# Nanobody mutations against a Boletales 2',3'-cyclic-nucleotide 3'-phosphodiesterase

The target, 2',3'-cyclic-nucleotide 3'-phosphodiesterase from Boletales: MGLSFWLVPPADQSALIQSIMPRRPVGSLLPGGDPLFASSYPAFLPHITLASVRSGSELPADLLTKFTEIRRSVRANFRSLEVSDHYFRSVLVAVETTTDLLALHEEIRSALSHLSPSAPMFPHMSLSYIADEDANTGERARAAQLMKEAGVVYEDEGHQTMSLRCGEACLSGFDGEEIWLVNCEGPVEQWVVCDKKALRSR

The starting nanobody, numbered sequentially along its chain: QVQLQESGGGLVQAGGSLRLSCAASGSTVIILEMGWYRQAPGKQRELVAVIQAFLTYYADSVKGRFTISRDNAKNTVYLQMDSLRPEDTAVYYCNAVTLIINPVHYWGQGTQVTVSS

Modelled complex:
Amino acid sequence: MGLSFWLVPPADQSALIQSIMPRRPVGSLLPGGDPLFASSYPAFLPHITLASVRSGSELPADLLTKFTEIRRSVRANFRSLEVSDHYFRSVLVAVETTTDLLALHEEIRSALSHLSPSAPMFPHMSLSYIADEDANTGERARAAQLMKEAGVVYEDEGHQTMSLRCGEACLSGFDGEEIWLVNCEGPVEQWVVCDKKALRSR
Amino acid sequence: QVQLQESGGGLVQAGGSLRLSCAASGSTVIILEMGWYRQAPGKQRELVAVIQAFLTYYADSVKGRFTISRDNAKNTVYLQMDSLRPEDTAVYYCNAVTLIINPVHYWGQGTQVTVSS
């Protein structure tokens, strides 16, 4: 994955989304416990990847600061729950491609054009990462179905919109107020946030 | 701070059932994971069952006999323990986790379960 630029929800919305994101139990490595899905369900923070470049890429000086100081926050609207065929795109929320969100994505990719930036399946917000060995037994489809049966996902077919029910809160999207630079090298649990910058208020 | 209160422990004959409850209170912090651990005399505390949103995990020794469930509106977790065996005798502790990065664990005081033959 390398170096990634994430559009992230504010802390309160992030905590709500995290409350419904499945993950391996924190205490699963205690004596007497067995790992559940040893390669699947790592813990990670909710985000939309705007662009990624290779590990070790040299970024332009102050890129994130200069990028964010002149650009406004962007609302991310949830469209649908999807299942796909890749570890980093296993069970995800498809996000509406609004003009503002697309502009943010295209502009950061332009600033990184010499580094061959990528953002597969933009825009999306992953809810879980599920390894191919677990997907081969149906785990990606099962996880999505369980979310629907548990009532944490509600889709309005008529308007092609989706909401997450996080306890008593209901989120139809998130307010993209910050961009984070994240080193996504190695295991997901070892990813490191390198920088965070706020976009301008609307 | 999260405070956890267990209830439902007691003495039961082998083959019997008990239902443990654990209520979380005292904070507006979102609880991401709740679970049950147990500690038998002379042994280390071990994981019994964990519940997150819709995903559950059980220790092999209790699969098929114990069922964890959660009432999200009340931040309360339950452990239905069926087909109890003397080796299930332990103090059962409720646990809650509030952070994914640098997890913070909160523990109850424990409730005794004793299974007689």

All structures and outcomes here were computed, and none was measured.

## 1. Leu32→Val/Glu33→Asn

With Leu32→Val/Glu33→Asn, the binder was predicted to hold the target much less firmly than the starting design, which served as the first baseline. In the binder's CDR1, Leu32 had rested against target Gln18 and Ser19 while its backbone hydrogen-bonded to target Arg23. Glu33 had touched target Pro25 and hydrogen-bonded to the backbone of target Val26.

The mutant could not be placed reliably on the target, so its contacts were unknown. Both replacements were shorter, and one removed a negative charge. Lost reach was a plausible cause, but the two effects could not be separated.

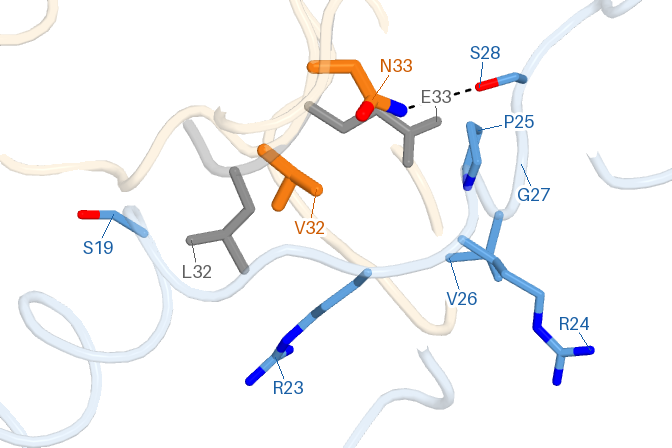
Leu32→Val/Glu33→Asn near target Ser19, Arg23, Pro25 and Val26, with old side chains in gray, new ones in orange and target residues in blue. The close-ups each come from a single predicted structure, whose polar contacts are dashed; some don't hold up in repeat predictions, and the text doesn't count them.

## 2. Gln52→Trp

Gln52→Trp was predicted to weaken binding. In CDR2, the binder's Gln52 had lain against target Arg23 and hydrogen-bonded to its backbone. No dependable bound structure emerged with tryptophan. Its large, rigid ring system probably could not reproduce a bond made by a slender, flexible amide.

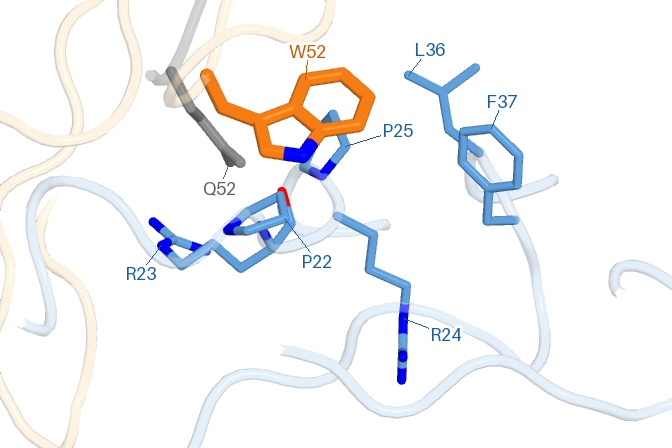
Gln52→Trp beside target Pro22, Arg23, Arg24 and Pro25.

## 3. Gln52→Asn

Set against the baseline, the Gln52→Asn mutant was predicted to bind far more weakly. Its position on the target was also uncertain. Asparagine kept the amide but was one carbon shorter, which may have left the backbone of target Arg23 out of reach. A chemically conservative mutation can be costly when a hydrogen bond depends on exact placement.

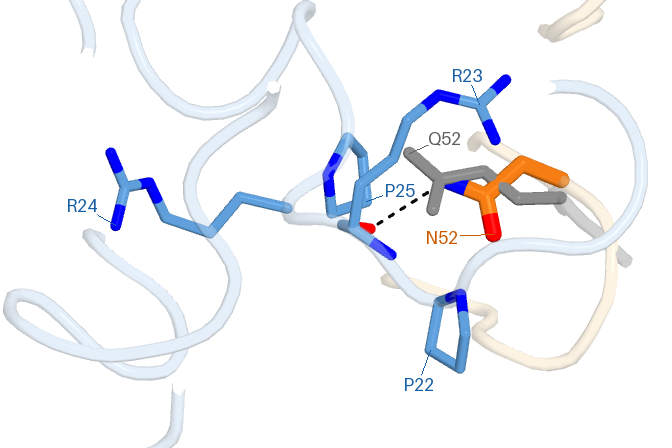
Gln52→Asn next to the target stretch from Pro22 to Pro25.

## 4. Glu33→Arg

With Glu33→Arg, the binder was expected to grip the target less firmly. The model gave no trustworthy arrangement to compare with glutamate's contacts at target Pro25 and Val26. The mutation put a long, positive side chain near target Arg23, so charge repulsion or loss of the bond to the Val26 backbone could have been responsible. The starting design remained the baseline.

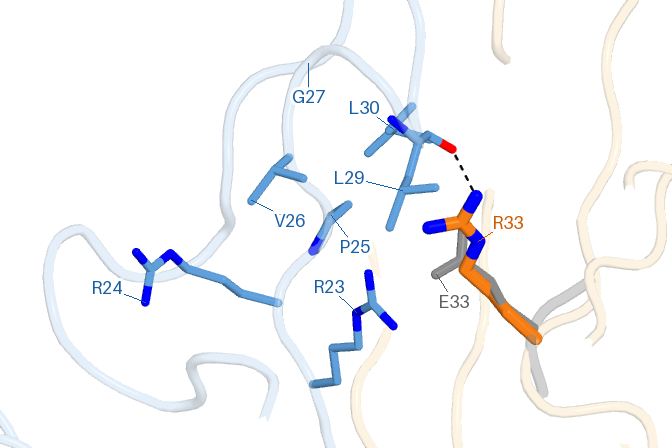
Glu33→Arg near target Arg23, Pro25, Val26 and Gly27.

## 5. Leu99→Asn/Ile100→Gly

Leu99→Asn/Ile100→Gly greatly strengthened predicted binding. In the binder's CDR3, Leu99 had made no consistent contact, whereas Asn99 touched target Ala15. Ile100 had leaned on target Gln18, Arg23 and Ala43. Gly100 gave up that packing and formed a hydrogen bond from its backbone to Gln18.

Elsewhere, binder Leu32 gained contact with target Arg23, and binder Leu47 with target Pro25. Binder Pro103 exchanged target Val26 for Ala43, and binder Phe54 left target Pro22. Glycine has no side chain and allows unusual backbone angles, so it may have let the loop settle more favorably, although Asn99 could also have contributed. Both mutations were carried forward into the new baseline.

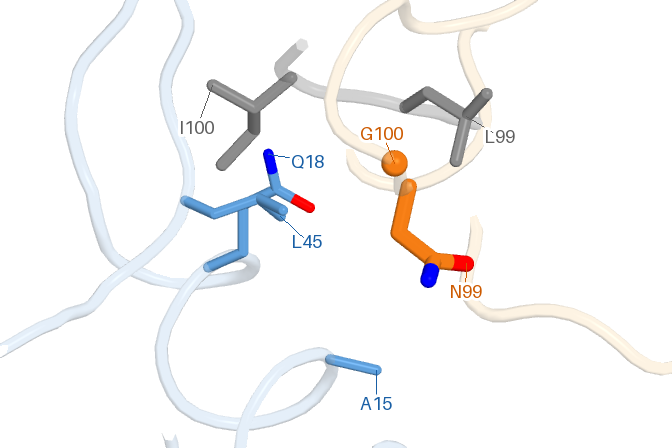
Leu99→Asn/Ile100→Gly near target Ala15, Gln18 and Leu45, with the old binder laid onto the new pose.

## 6. Gln52→Thr/Phe54→Met

Compared with the new baseline, the Gln52→Thr/Phe54→Met mutant was predicted to bind much more weakly. Binder Thr52 preserved both the packing and the hydrogen bond at target Arg23. Also in CDR2, Phe54 had covered a hydrophobic target patch of Leu146, Met147, Ala150 and Val152. Met54 kept Met147 and Ala150 and picked up Pro22, but lost the other two.

The binder shifted, making new contacts with target Tyr41 and Val26 but breaking the backbone hydrogen bonds of its own Leu32 and Gly100. A flexible methionine may have filled the patch less well than a flat ring, though threonine's share of the loss was unknown.

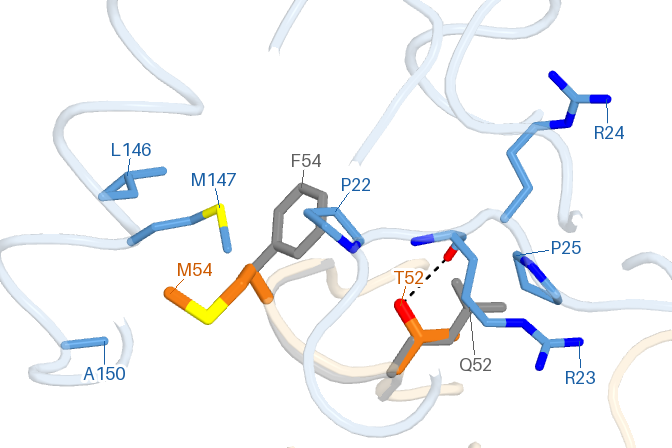
Gln52→Thr/Phe54→Met near target Pro22, Arg23, Met147 and Ala150, with the old binder laid onto the new pose.

## 7. His105→Phe

With His105→Phe, the modelled binder held the target less firmly. Either ring at this CDR3 position rested on target Val26, so the more hydrophobic one found no additional partner. Binder Phe54 and Ile101 gained target Pro22 and Phe44, respectively, while binder Leu47 and Pro103 lost target Pro25 and Ala43. These exchanges did not clearly explain the decline.

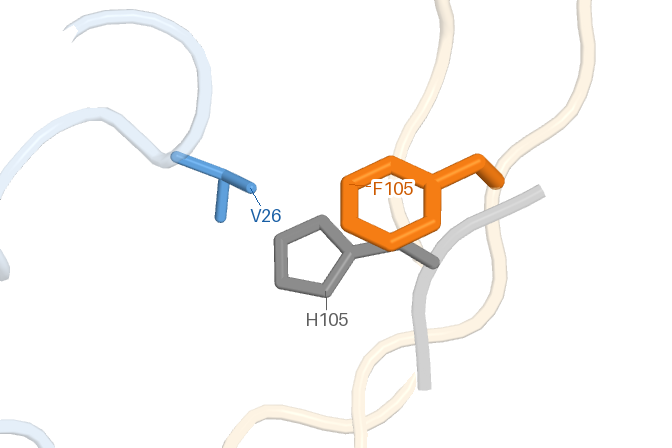
His105→Phe beside target Val26.

## 8. Glu33→Met

Glu33→Met was predicted to weaken binding sharply. In the current baseline, binder Glu33 formed a salt bridge with target Arg23. The uncharged methionine could not do so and only touched target Pro25. The binder moved, gaining contacts with target Pro22 and Tyr41, while its Leu32 lost both target Gln18 and the hydrogen bond to Arg23.

Together with the arginine and asparagine mutants, this suggested that position 33 needed a negative charge, for which a side chain of similar length was no substitute.

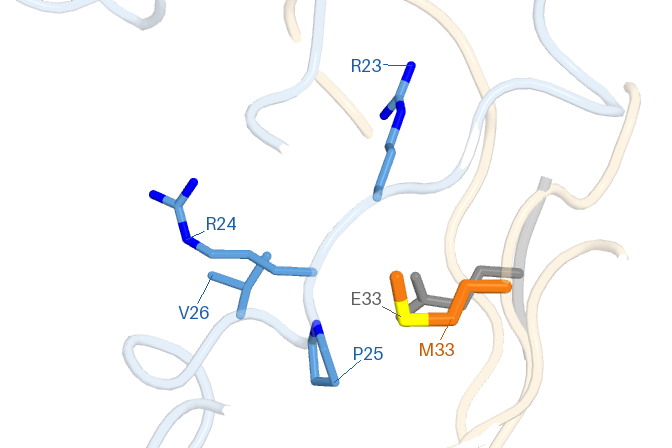
Glu33→Met near target Arg23, Arg24, Pro25 and Val26.

## 9. Leu32→Asn/Tyr57→Gly

Of the Leu32→Asn/Tyr57→Gly mutant and the baseline, the mutant was the weaker predicted binder. Binder Leu32 had nestled against target Gln18, Ser19 and Arg23. Asn32 hydrogen-bonded to Arg23 and to the backbone of Gln18, but retained packing only with Arg23. In CDR2, Tyr57 had lain on target Pro25, whereas Gly57 merely grazed target Leu36.

The binder shifted and gained further hydrogen bonds through Glu33 and Thr98, but its Phe54 lost target Ala150 and Val152. Polar groups must give up water to form such bonds, so these may not have repaid the lost packing. Neither mutation could be blamed individually.

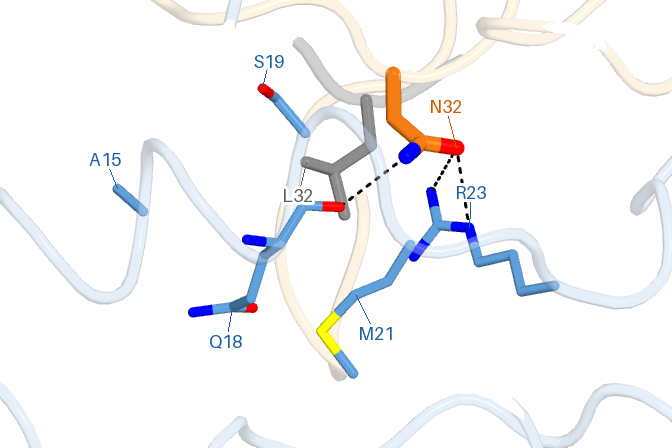
Leu32→Asn among target Gln18, Ser19, Met21 and Arg23.

## 10. Phe54→Tyr

With Phe54→Tyr, the binder was predicted to hold the target more firmly. Binder Tyr54 kept the ring's contacts with target Leu146, Met147, Ala150 and Val152 and added Ile20. No hydrogen bond appeared for the new hydroxyl, so the benefit probably came from fuller coverage of the patch. Tyr54 joined Asn99 and Gly100 in the baseline.

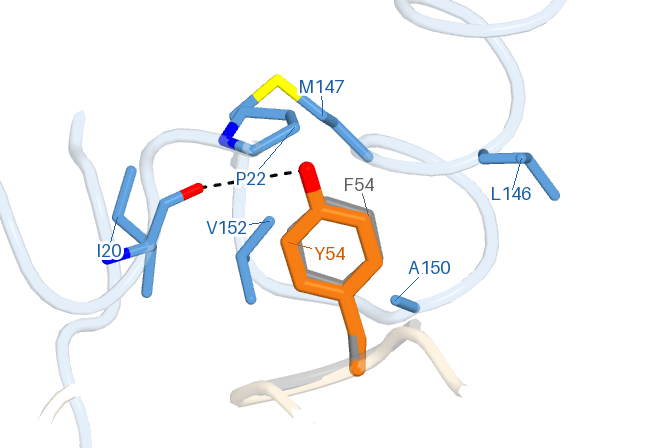
Phe54→Tyr among target Ile20, Leu146, Met147, Ala150 and Val152.

## 11. Leu32→Tyr/Gln52→Asp

Leu32→Tyr/Gln52→Asp greatly weakened computed binding. Binder Tyr32 touched target Ser19 and Arg23 and hydrogen-bonded to the Arg23 backbone, but lacked leucine's contact with Gln18. Binder Asp52 found no lasting partner, forfeiting both of glutamine's interactions with Arg23.

As the binder repositioned, it gained some contacts with target Ser19 and Val26, but its framework Tyr37 lost packing and a hydrogen bond at target Gly27. A negative charge near an arginine had not guaranteed a salt bridge. Aspartate's short reach and tyrosine's bulk may both have mattered.

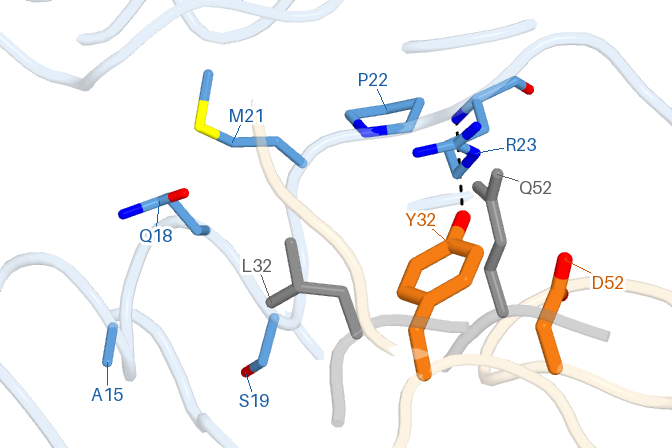
Leu32→Tyr/Gln52→Asp near target Gln18, Ser19, Pro22 and Arg23.

## 12. Gly100→Phe

Relative to the baseline, the Gly100→Phe mutant was expected to bind more weakly. Binder Phe100 touched target Gln18, Met21, Arg23, Ala43 and Phe44, and its backbone bonded to Arg23 in place of Gln18. Its neighbor Ile101 also gained contacts.

However, binder Ile30 lost target Ala15, and binder Leu32 lost target Gln18 and its hydrogen bond to Arg23. The ring appeared to gain its contacts at the expense of CDR1, showing why a mutation has to be judged across the whole interface.

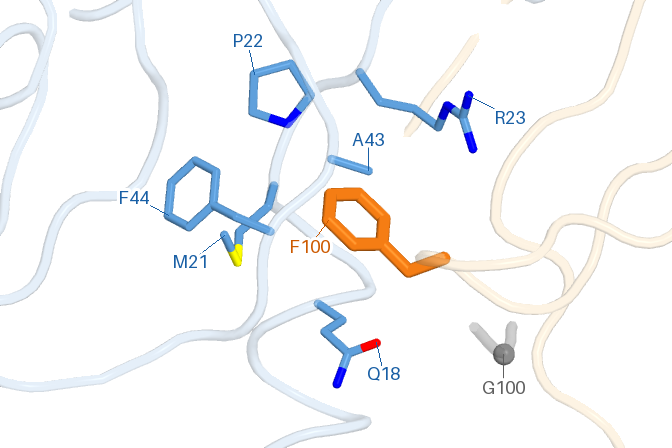
Gly100→Phe among target Gln18, Met21, Arg23, Ala43 and Phe44, with the old binder laid onto the new pose.

## 13. Tyr54→Leu

With Tyr54→Leu, the binder's predicted hold on the target was far looser. Tyrosine had spanned the target patch from Ile20 to Leu146, Met147, Ala150 and Val152, while the leucine mutant yielded no reliable complex. Taken with the methionine mutant, this suggested that hydrophobicity alone was insufficient and that the patch suited a broad aromatic ring.

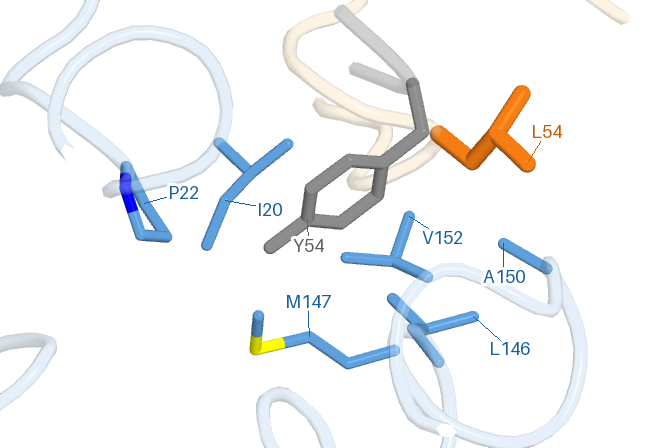
Tyr54→Leu near target Ile20, Leu146, Met147, Ala150 and Val152.

## 14. Gly100→Leu

Gly100→Leu weakened binding in the model. Binder Leu100 touched target Gln18, Arg23 and Ala43, as the original isoleucine had, and lacked glycine's backbone bond to Gln18. Despite a few gains elsewhere, binder Leu32 lost target Gln18, binder Leu47 lost target Pro25, and binder Tyr54 exchanged target Ala150 for Pro22. With Asn99 still present, this supported a contribution from glycine itself to the earlier improvement.

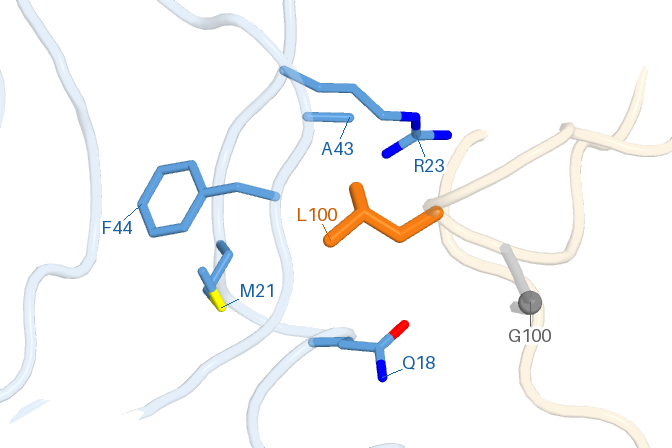
Gly100→Leu near target Gln18, Arg23 and Ala43, with the old binder laid onto the new pose.

## 15. Gly100→Ala/Ile101→Val

Measured against the baseline only by prediction, the Gly100→Ala/Ile101→Val mutant bound more weakly. Binder Ala100 touched target Gln18 without making the backbone hydrogen bond. Binder Val101 kept isoleucine's contact with target Leu45 and added Phe44, while binder Asn99 and Leu47 lost target Ala15 and Pro25, respectively. Even a methyl group at position 100 may have disturbed the loop, although valine's effect was not isolated.

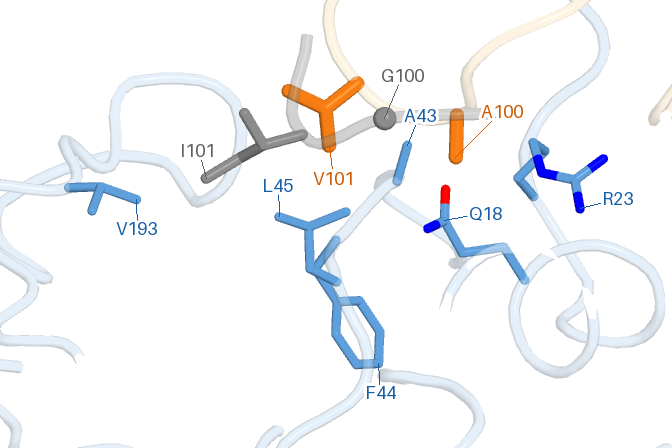
Gly100→Ala/Ile101→Val near target Gln18, Ala43, Phe44 and Leu45.

## The final design and what the predictions favored

The best design carried Phe54→Tyr/Leu99→Asn/Ile100→Gly. It had a confidently modelled interface and was predicted to bind far more tightly than the starting nanobody.

Its sequence: QVQLQESGGGLVQAGGSLRLSCAASGSTVIILEMGWYRQAPGKQRELVAVIQAYLTYYADSVKGRFTISRDNAKNTVYLQMDSLRPEDTAVYYCNAVTNGINPVHYWGQGTQVTVSS

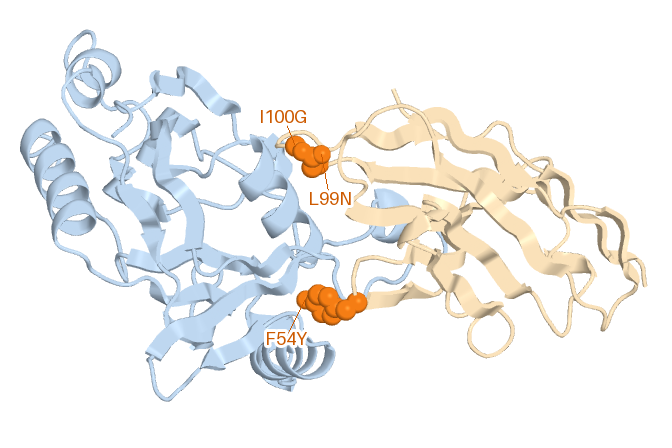
The whole final complex, with the target in pale blue, the binder in pale orange and the side chains that differ from the start as orange spheres.

The predictions favored a binder that engaged target Arg23 from several sides: a salt bridge from Glu33, a hydrogen bond from Gln52 to the arginine's backbone, and packing plus a backbone hydrogen bond from Leu32. They also favored an aromatic ring at binder position 54, preferably tyrosine, over target Ile20, Leu146, Met147, Ala150 and Val152.

In CDR3, the preferred combination was Asn99 with Gly100, the only residue tried at that position whose backbone bonded to target Gln18. Histidine was preferred to phenylalanine at 105. Binder Tyr37, Leu47, Val50 and Tyr57 lined the target stretch from Pro25 to Gly27, though none was mutated on its own.

The predictions argued against removing the negative charge at binder position 33, shortening or enlarging Gln52, replacing the ring at 54 with a nonaromatic chain, and adding a side chain at 100. New contacts tended not to pay when they displaced the ones already in place.